# Shaping an antibody against a GIY-YIG domain protein

Target, a GIY-YIG domain-containing protein from Bacteroidota: MTGFFVYILISSRDSSFYIGQTNNLDDRLKRHNSGHEKYTRNKGPWNIFWYTKVPSRSEAMKLERKLKNVKSRARIIAFVEQNRSVGPAA

Starting antibody Fv: VH: QVQLVQSGAEVKKPGSSVKVSCKTSGGTFIIIIVNWVRQAPGQGPEWMGRVNISSGNTNYAQKFQGRITITADKSTSTAYMELSSLTSEDTAIYYCARPEGRFPFGALGYWGQGTLVTVSS VL: QSVLTQPPSASGTPGQRVTISCSGSSSNIGLFGVNWYQHLPGTAPKLLMSSNNKRPSGVPARFSGSKSGTSASLAISGLRSEDEADYYCASADINKLATVFGGGTKLTVL

Predicted starting complex, target first:
């Protein structure tokens, strides 16, 4: 699938979050789980915790930065709960 | 409309395996997550696991680890749940269910009709 | 041995208000809130309430919900005979990476 996406992954090993953006969500998830991504290779398997499609790469980078600046698990989860019904079908 | 259609009821002997299918259709979801939940007579529901249909990624409840295998066929949008080493304690109605939105851990808004699995000697 | 704790039964007479409690922990209800399911025998469970207090389309306004810390409550006002069912609370659990359920409450309408 193609487009501009922002996503949050959760580690099966330690429940830590990873936040990223991509133009191909399925491909990127496969890369994270195959050990091809530096920052995530030792904490797999990874699961999609949340994602959204956004209108542009600029919006994707902006939202990614916003989410990475949130340092609290509770606030990340609150964001996800507040945004569960917004945007295109999952 | 989102729909989930499950395979039919099964009668199994102790020690055998069962494989239940769940075909999902409808909606415009980019990521399709199918959860498996069972409910035995007189008991509350038990979450068994989930699969991302596109990637094949799974999570299993600790209770079923080692006995459960959940797979998916993305070309047919079908999830499968296989449970091995059955005992009478595994007699239950098995449901597949999907979350409502882009939160895969969220509320399960769409349910299959259920598959009764009876384990008897 | 459900992860969330519910009373096993509740009852009321038509027209009354009944509440069903659900107790969890900081790893589930405290983080994700609660969802509620109504289960009538012979049918699939039905999502009754999401995100603590959000009613899906078709759920009557006499159903309401709330959350306080790691506990939650479902309230049914103007109780009717058709409300007789099993009610389950559920949440996500961040540590189990799972959906977790209560043991259920059998509601009897007297």
């Amino acid at each position: 699938m193609t487009g501009f996406f922002v996503y949050i992954l959760i580690s099966s090993r330690d429940s830590s979050f990873y936040i990223g953006q991509t133009n191909n969500l399925d491909d990127r998830l496969k890369r994270h789980n195959s050990g091809h991504e530096k920052y995530t290779r030792n904490k797999g398997p990874w699961n999609i915790f949340w994602y959204t499609k956004v209108p542009s790469r600029s919006e994707a980078m902006k939202l990614e930065r916003k989410l990475k600046n949130v340092k609290s698990r509770a606030r990340i989860i609150a964001f996800v709960e507040q945004n569960r019904s917004v945007g295109p079908a999952a | 409309q989102v729909q989930l259609v499950q395979s039919g009821a099964e009668v199994k002997k102790p020690g055998s395996s069962v494989k239940v299918s769940c075909k999902t259709s409808g909606g415009t979801f980019i990521i399709i997550i199918v959860n498996w939940v069972r409910q035995a007579p007189g008991q509350g529901p038990e979450w068994m696991g989930r699969v991302n249909i596109s990637s094949g990624n799974t999570n299993y409840a600790q209770k079923f680890q080692g006995r459960i295998t959940i797979t998916a066929d993305k070309s047919t949008s079908t999830a499968y749940m296989e449970l091995s080493s059955l005992t009478s304690e595994d007699t239950a109605i098995y449901y597949c269910a999907r979350p409502e939105g882009r939160f895969p851990f969220g509320a399960l808004g769409y349910w299959g009709q259920g598959t009764l699995v009876t384990v008897s000697s | 041995q459900s992860v969330l704790t519910q009373p096993p039964s509740a009852s009321g007479t038509p027209g009354q208000r009944v509440t069903i409690s659900c107790s969890g922990s900081s790893s589930n209800i405290g983080l994700f809130g609660v969802n509620w399911y109504q289960h009538l025998p012979g049918t699939a469970p039905k999502l009754l309430m999401s995100s603590n207090n959000k009613r899906p389309s078709g759920v009557p306004a006499r159903f309401s919900g709330s959350k306080s810390g790691t506990s939650a409550s479902l309230a049914i006002s103007g109780l009717r005979s058709e409300d007789e069912a099993d009610y389950y609370c559920a949440s996500a659990d961040i540590n189990k990476l799972a959906t977790v359920f209560g043991g259920g409450t059998k509601l009897t309408v007297l």

The site spans target strands carrying I10, I48, F49 and Y51, and a helix carrying I77, V80 and E81, with R84 just beyond it. Antibody residues are marked heavy or light and numbered sequentially along each chain; unmarked residues are the target's. All structures and changes in binding are computed predictions, with no measurement to confirm them.

## The rim of the interface

What does light L97G do? Predicted affinity falls sharply, and the starting design stays. The CDR-L3 leucine rests against target I10 and S12, and glycine has no side chain to cover them. That loss may be the cause, but the mutant cannot be placed reliably on the target.

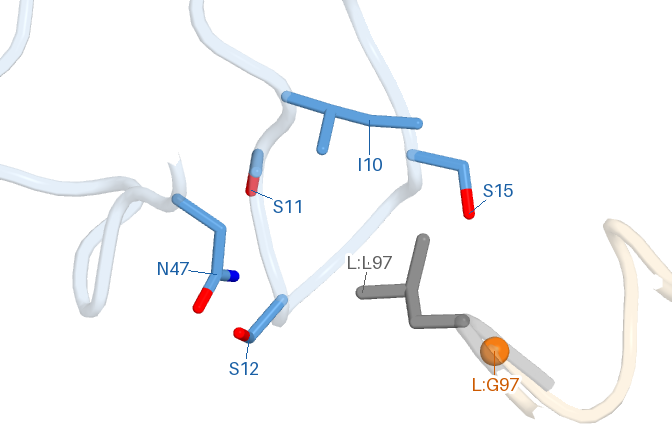
Light L97G, laid onto the earlier pose near target I10 and S12, with the old side chain gray, the new residue orange and target residues blue. Here and below, any dashes link polar atoms that lie close in one sampled model; the text goes by what most predictions agree on, which may be fewer bonds.

How does heavy I30F fare? Predicted affinity holds level, and the mutation is not kept. In CDR-H1, phenylalanine retains isoleucine's contacts with target M1, F5 and K53, adding P88 and a backbone hydrogen bond to Y51, with no evident benefit.

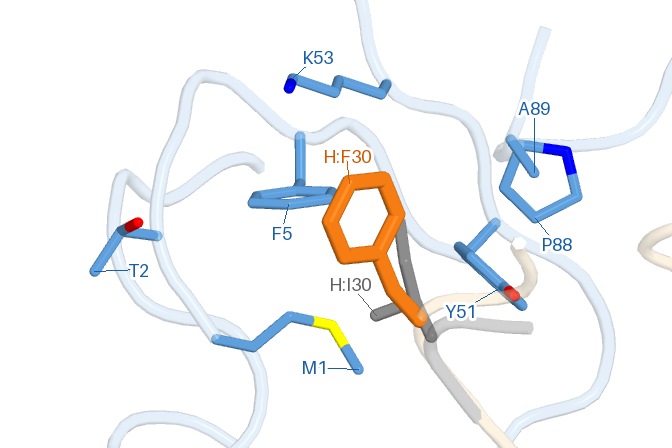
Heavy I30F among target M1, F5, Y51, K53 and P88.

What about heavy N52Q? This mutant outperforms the start in silico and becomes the best design so far. The CDR-H2 asparagine only grazes target L29 and I48, whereas glutamine, one carbon longer, hydrogen bonds to D26. The extra reach probably helps. Elsewhere, heavy R102 gains a backbone hydrogen bond with target R84, and heavy I31 loses its own to Y51.

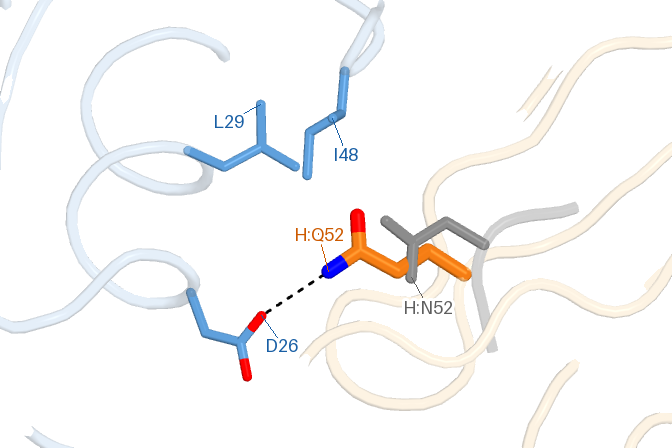
Heavy N52Q beside target D26, L29 and I48.

## CDR-H3 and the surrounding loops

What follows from heavy Q52G with heavy R102S? The pair is far inferior by the score and is dropped. Glycine gives up the bond to target D26. Serine still touches Y51 but loses arginine's contacts with T52, N83, R84 and G87. Either loss could be responsible.

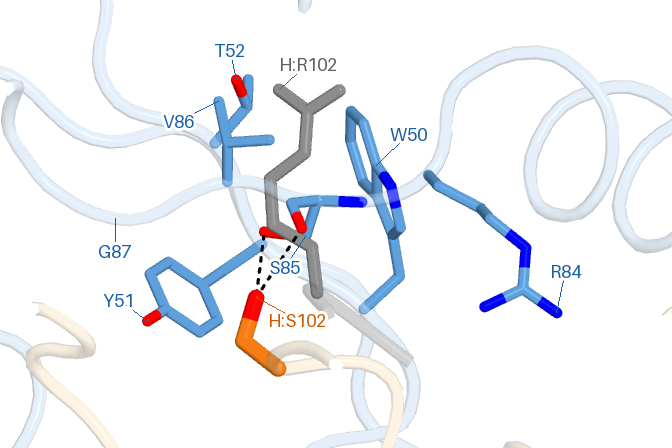
Heavy R102S near target Y51, T52, R84 and G87.

And heavy R102G alone? Affinity is expected to stay about the same, so arginine remains. Glycine merely brushes target Y51 and S85, but new contacts may compensate, including a salt bridge from heavy E100 to target R84. This points toward heavy Q52G as the costlier mutation in the preceding pair, though serine is not tested alone.

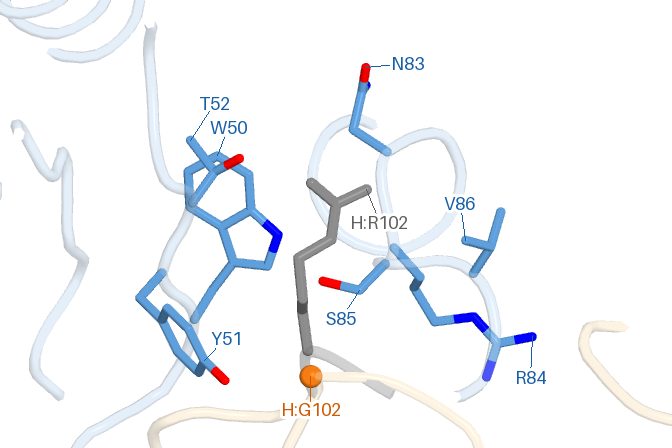
Heavy R102G near target Y51, T52, R84 and S85.

How do heavy G27D, heavy T28S and light L31Y do together? They underperform in silico and are discarded. Neither new heavy residue holds a steady contact, and the threonine's faint touch on target A90 disappears. The tyrosine lies against I77, as leucine does. These contacts do not explain the decline.

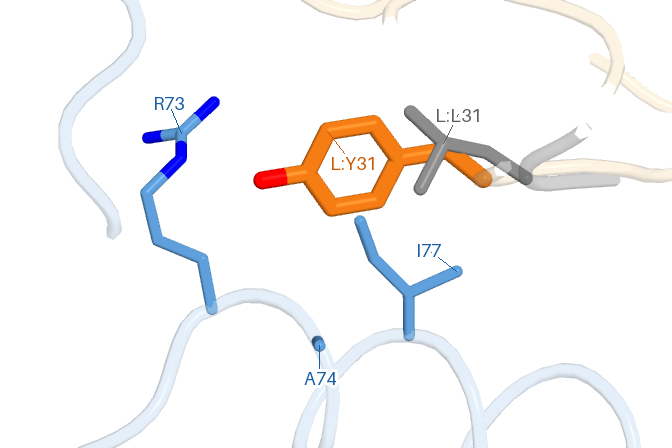
Light L31Y beside target R73, A74 and I77.

What happens with heavy I31V, heavy F103R and heavy F105W? Predicted affinity falls, and none is kept. The smaller valine loses target L25. Arginine forms a salt bridge with E81 but abandons phenylalanine's packing against F49 and V80. Tryptophan adds contact with F49 and a hydrogen bond to the I48 backbone. Lost nonpolar packing may outweigh these gains, although the bond from heavy Q52 to target D26 also goes.

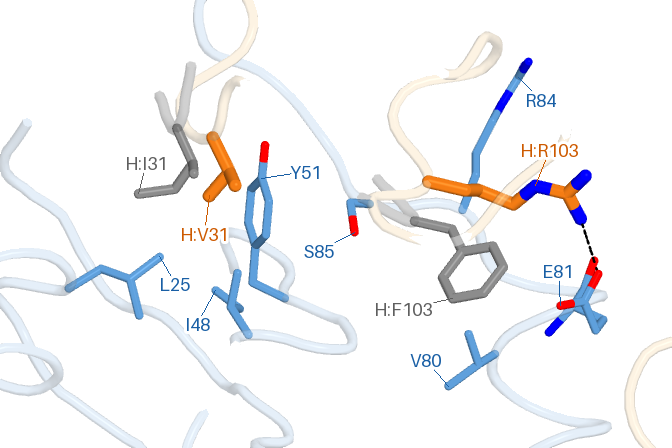
Heavy I31V and heavy F103R with target L25, Y51, V80 and E81.

## Around target I10 and F49

What is the effect of heavy F105V? It is expected to reduce affinity, so phenylalanine stays. The ring reaches target I10, while valine makes no lasting contact. Although heavy E100 and light S50 gain polar contacts with target R84, the shorter side chain probably leaves nonpolar surface uncovered.

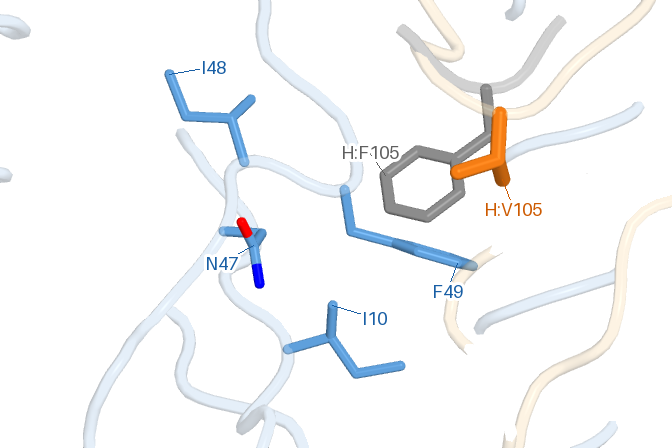
Heavy F105V near target I10, I48 and F49.

Where does light I94A lead? The mutant is inferior by the score and is set aside. Alanine preserves the backbone hydrogen bond to target S15 but loses isoleucine's packing against I10 and F49. This suggests that hydrophobic bulk matters here, beyond what the backbone supplies.

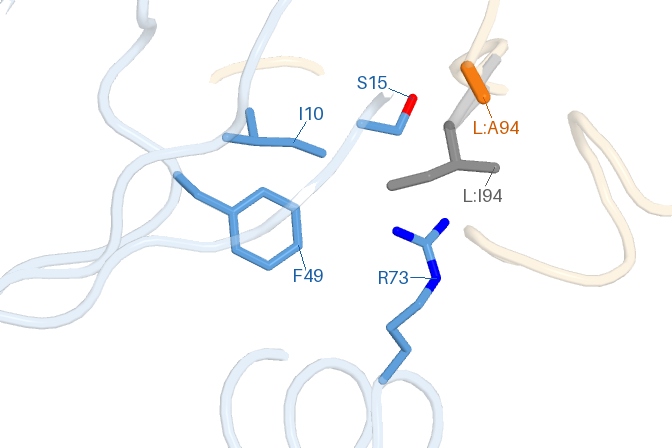
Light I94A beside target I10, S15 and F49.

What comes of heavy F103Y, light F32M and light I94L? Predicted affinity rises, making this the best design so far. Tyrosine retains the ring contacts with target F49, V80 and R84, and adds a hydrogen bond to E81, a natural partner for its hydroxyl. Methionine still meets F49 and I77, though a backbone bond to R84 is lost. Leucine preserves isoleucine's contacts, and heavy E100 gains a salt bridge with target R84. Adding polar bonds while keeping the packing plausibly helps, but no single mutation can be credited.

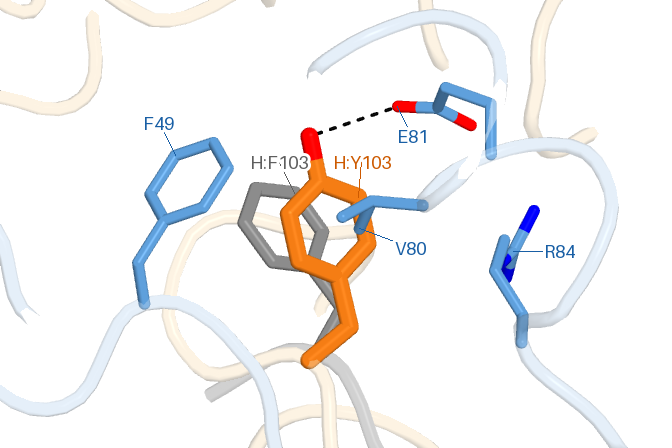
Heavy F103Y among target F49, V80, E81 and R84.

## The strand edge and the helix

How does the design respond to heavy N57I with heavy P104L? The mutant is superior by the score and takes over as the best design so far. Isoleucine trades asparagine's hydrogen bond to the target W46 backbone for glancing contacts. Proline rests against I48 and F49; leucine keeps F49 and pairs with it backbone to backbone. Unlike proline, leucine has a backbone NH to offer a strand edge, which may explain the gain, though neither mutation is tested alone.

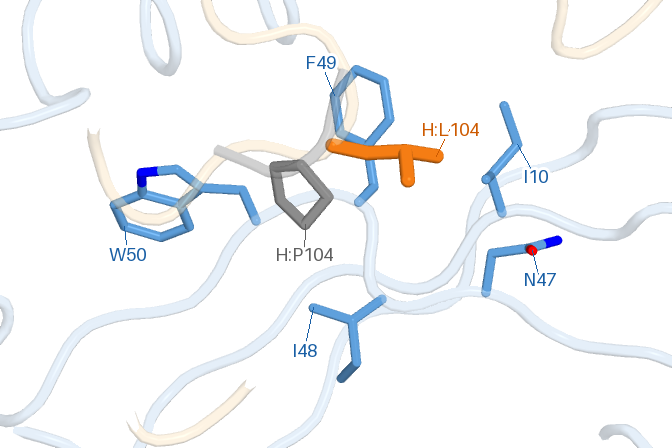
Heavy P104L alongside target I48, F49 and W50.

What do heavy I31L and heavy Y103L bring? Together they are expected to reduce affinity, and both are dropped. The first loses target L25 and a backbone bond to Y51. The second keeps V80 and picks up W50, but loses F49 and the hydrogen bond to E81. Shape and polar reach seem to matter as well as hydrophobicity.

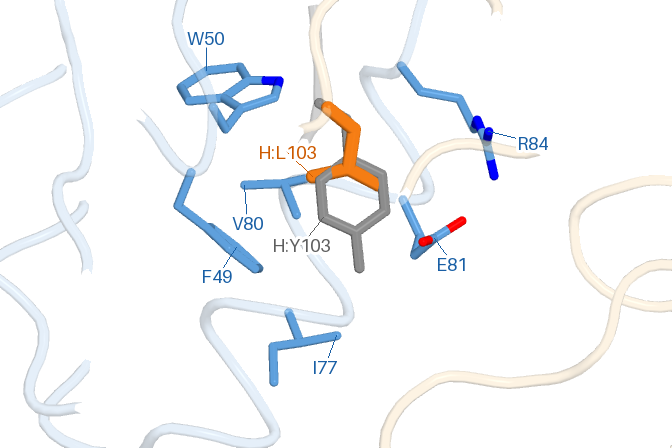
Heavy Y103L among target F49, W50, V80 and E81.

How does light S51G compare? It performs about equally in silico, and serine stays. The CDR-L2 hydroxyl bonds to target E81 and R84, which glycine only skims. Such bonds may be worth little if water can readily replace them, and a new salt bridge from heavy K74 to target D26 could also compensate.

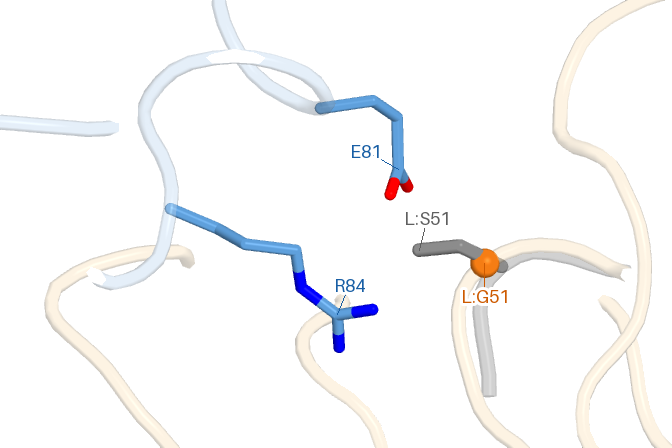
Light S51G beside target E81 and R84.

What results from heavy F29Y with light L94N? This mutant underperforms in silico and is not carried forward. The heavy position has only marginal contact with either ring. Asparagine keeps the backbone bond to target S15 and hydrogen bonds to R73, but surrenders leucine's packing against I10 and F49. The parallel with light I94A makes that loss the likelier cause.

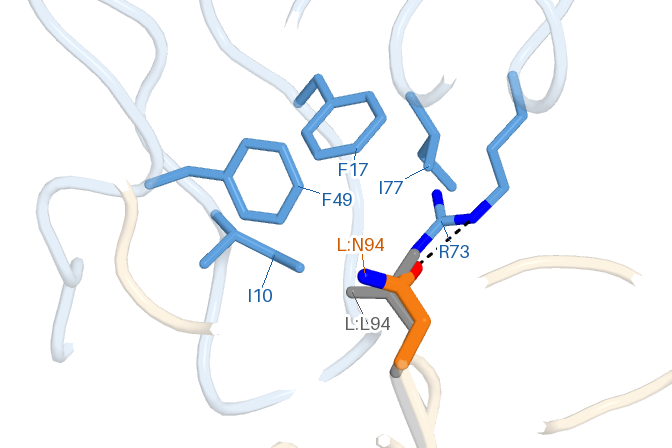
Light L94N near target I10, F49 and R73.

And what of light S51P? Predicted affinity is essentially unchanged, and serine again remains. Proline leans against target E81 in place of the hydrogen bonds to E81 and R84. As with glycine, the hydroxyl appears dispensable.

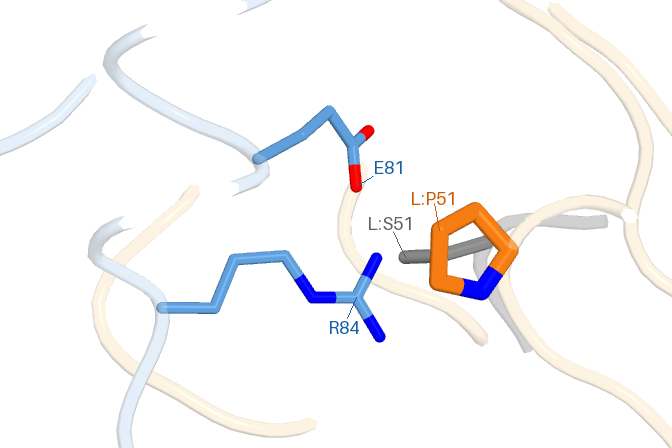
Light S51P beside target E81 and R84.

## Polar contacts on the flanks

How do heavy S54N and light N95Q fare? The pair is comparable by the score and is not adopted. The heavy mutation turns a faint contact with target D26 into a hydrogen bond, perhaps offset by the cost of shedding water. The light position bonds to S15 through its backbone with either side chain.

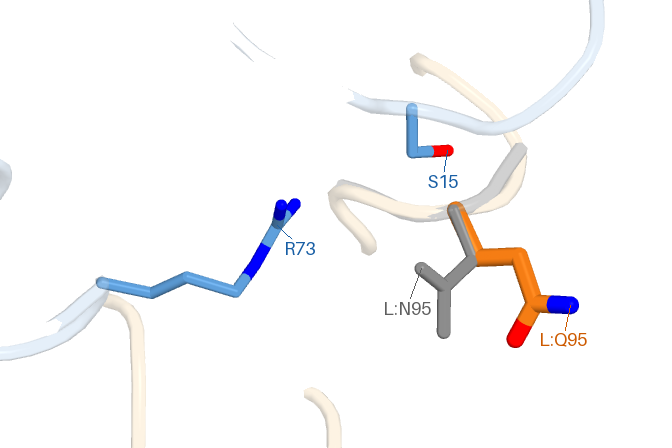
Light N95Q near target S15 and R73.

What does heavy R102G do in the remodelled CDR-H3? Predicted affinity again holds steady, and arginine is retained. Glycine loses packing against target Y51, T52 and A89 and hydrogen bonds to T52 and S85, yet keeps the backbone pairing with Y51. Heavy Y103 gains contact with target W50 and R84, which may make up the difference.

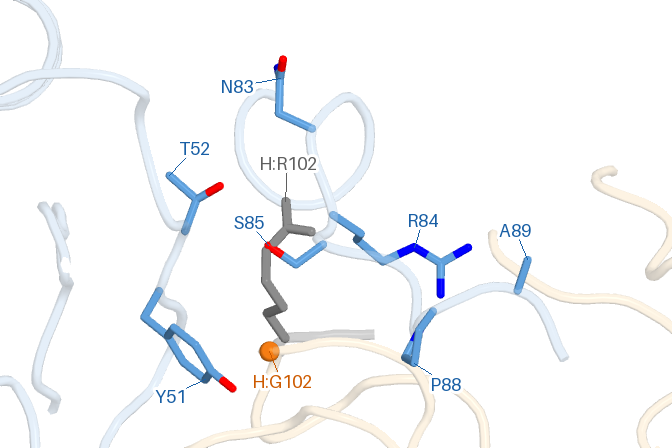
Heavy R102G near target Y51, T52, S85 and A89.

## The whole interface

The overall best design carries heavy N52Q, heavy N57I, heavy F103Y, heavy P104L, light F32M and light I94L. It far outperforms the start in silico, and its interface is modelled with confidence.

Its sequence: VH: QVQLVQSGAEVKKPGSSVKVSCKTSGGTFIIIIVNWVRQAPGQGPEWMGRVQISSGITNYAQKFQGRITITADKSTSTAYMELSSLTSEDTAIYYCARPEGRYLFGALGYWGQGTLVTVSS VL: QSVLTQPPSASGTPGQRVTISCSGSSSNIGLMGVNWYQHLPGTAPKLLMSSNNKRPSGVPARFSGSKSGTSASLAISGLRSEDEADYYCASADLNKLATVFGGGTKLTVL

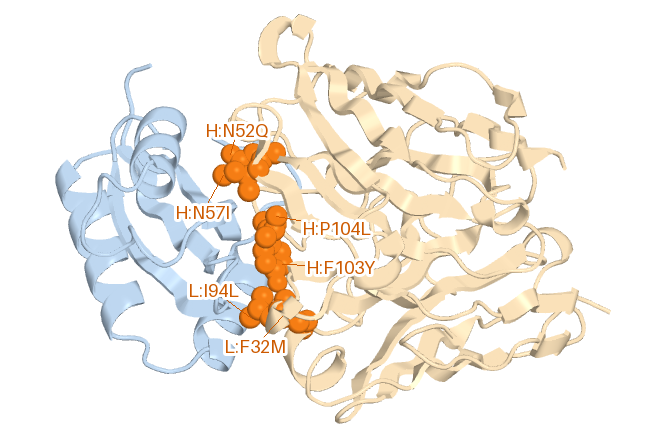
The final complex, with the target pale blue, the binder pale orange and side chains that differ from the start as orange spheres.

The predictions favor hydrophobic cover over target I10 and F49: leucine or isoleucine at light 94, leucine at light 97 and phenylalanine at heavy 105. Isoleucine at heavy 31 appears suited to target L25, I48 and Y51, although its replacements are tested only in combination. With the same caveat, heavy 103 seems best served by tyrosine, which both packs and bonds to target E81, and heavy 104 by leucine, whose backbone pairs with F49. Glutamine is favored at heavy 52, even though its bond to target D26 is not evident in the final model.

Heavy 30, heavy 102 and light 51 tolerate the single mutations tried, so more contacts there need not raise predicted affinity. The predictions argue against shrinking the hydrophobic side chains around target I10 and F49, or trading their packing for a salt bridge or hydrogen bond.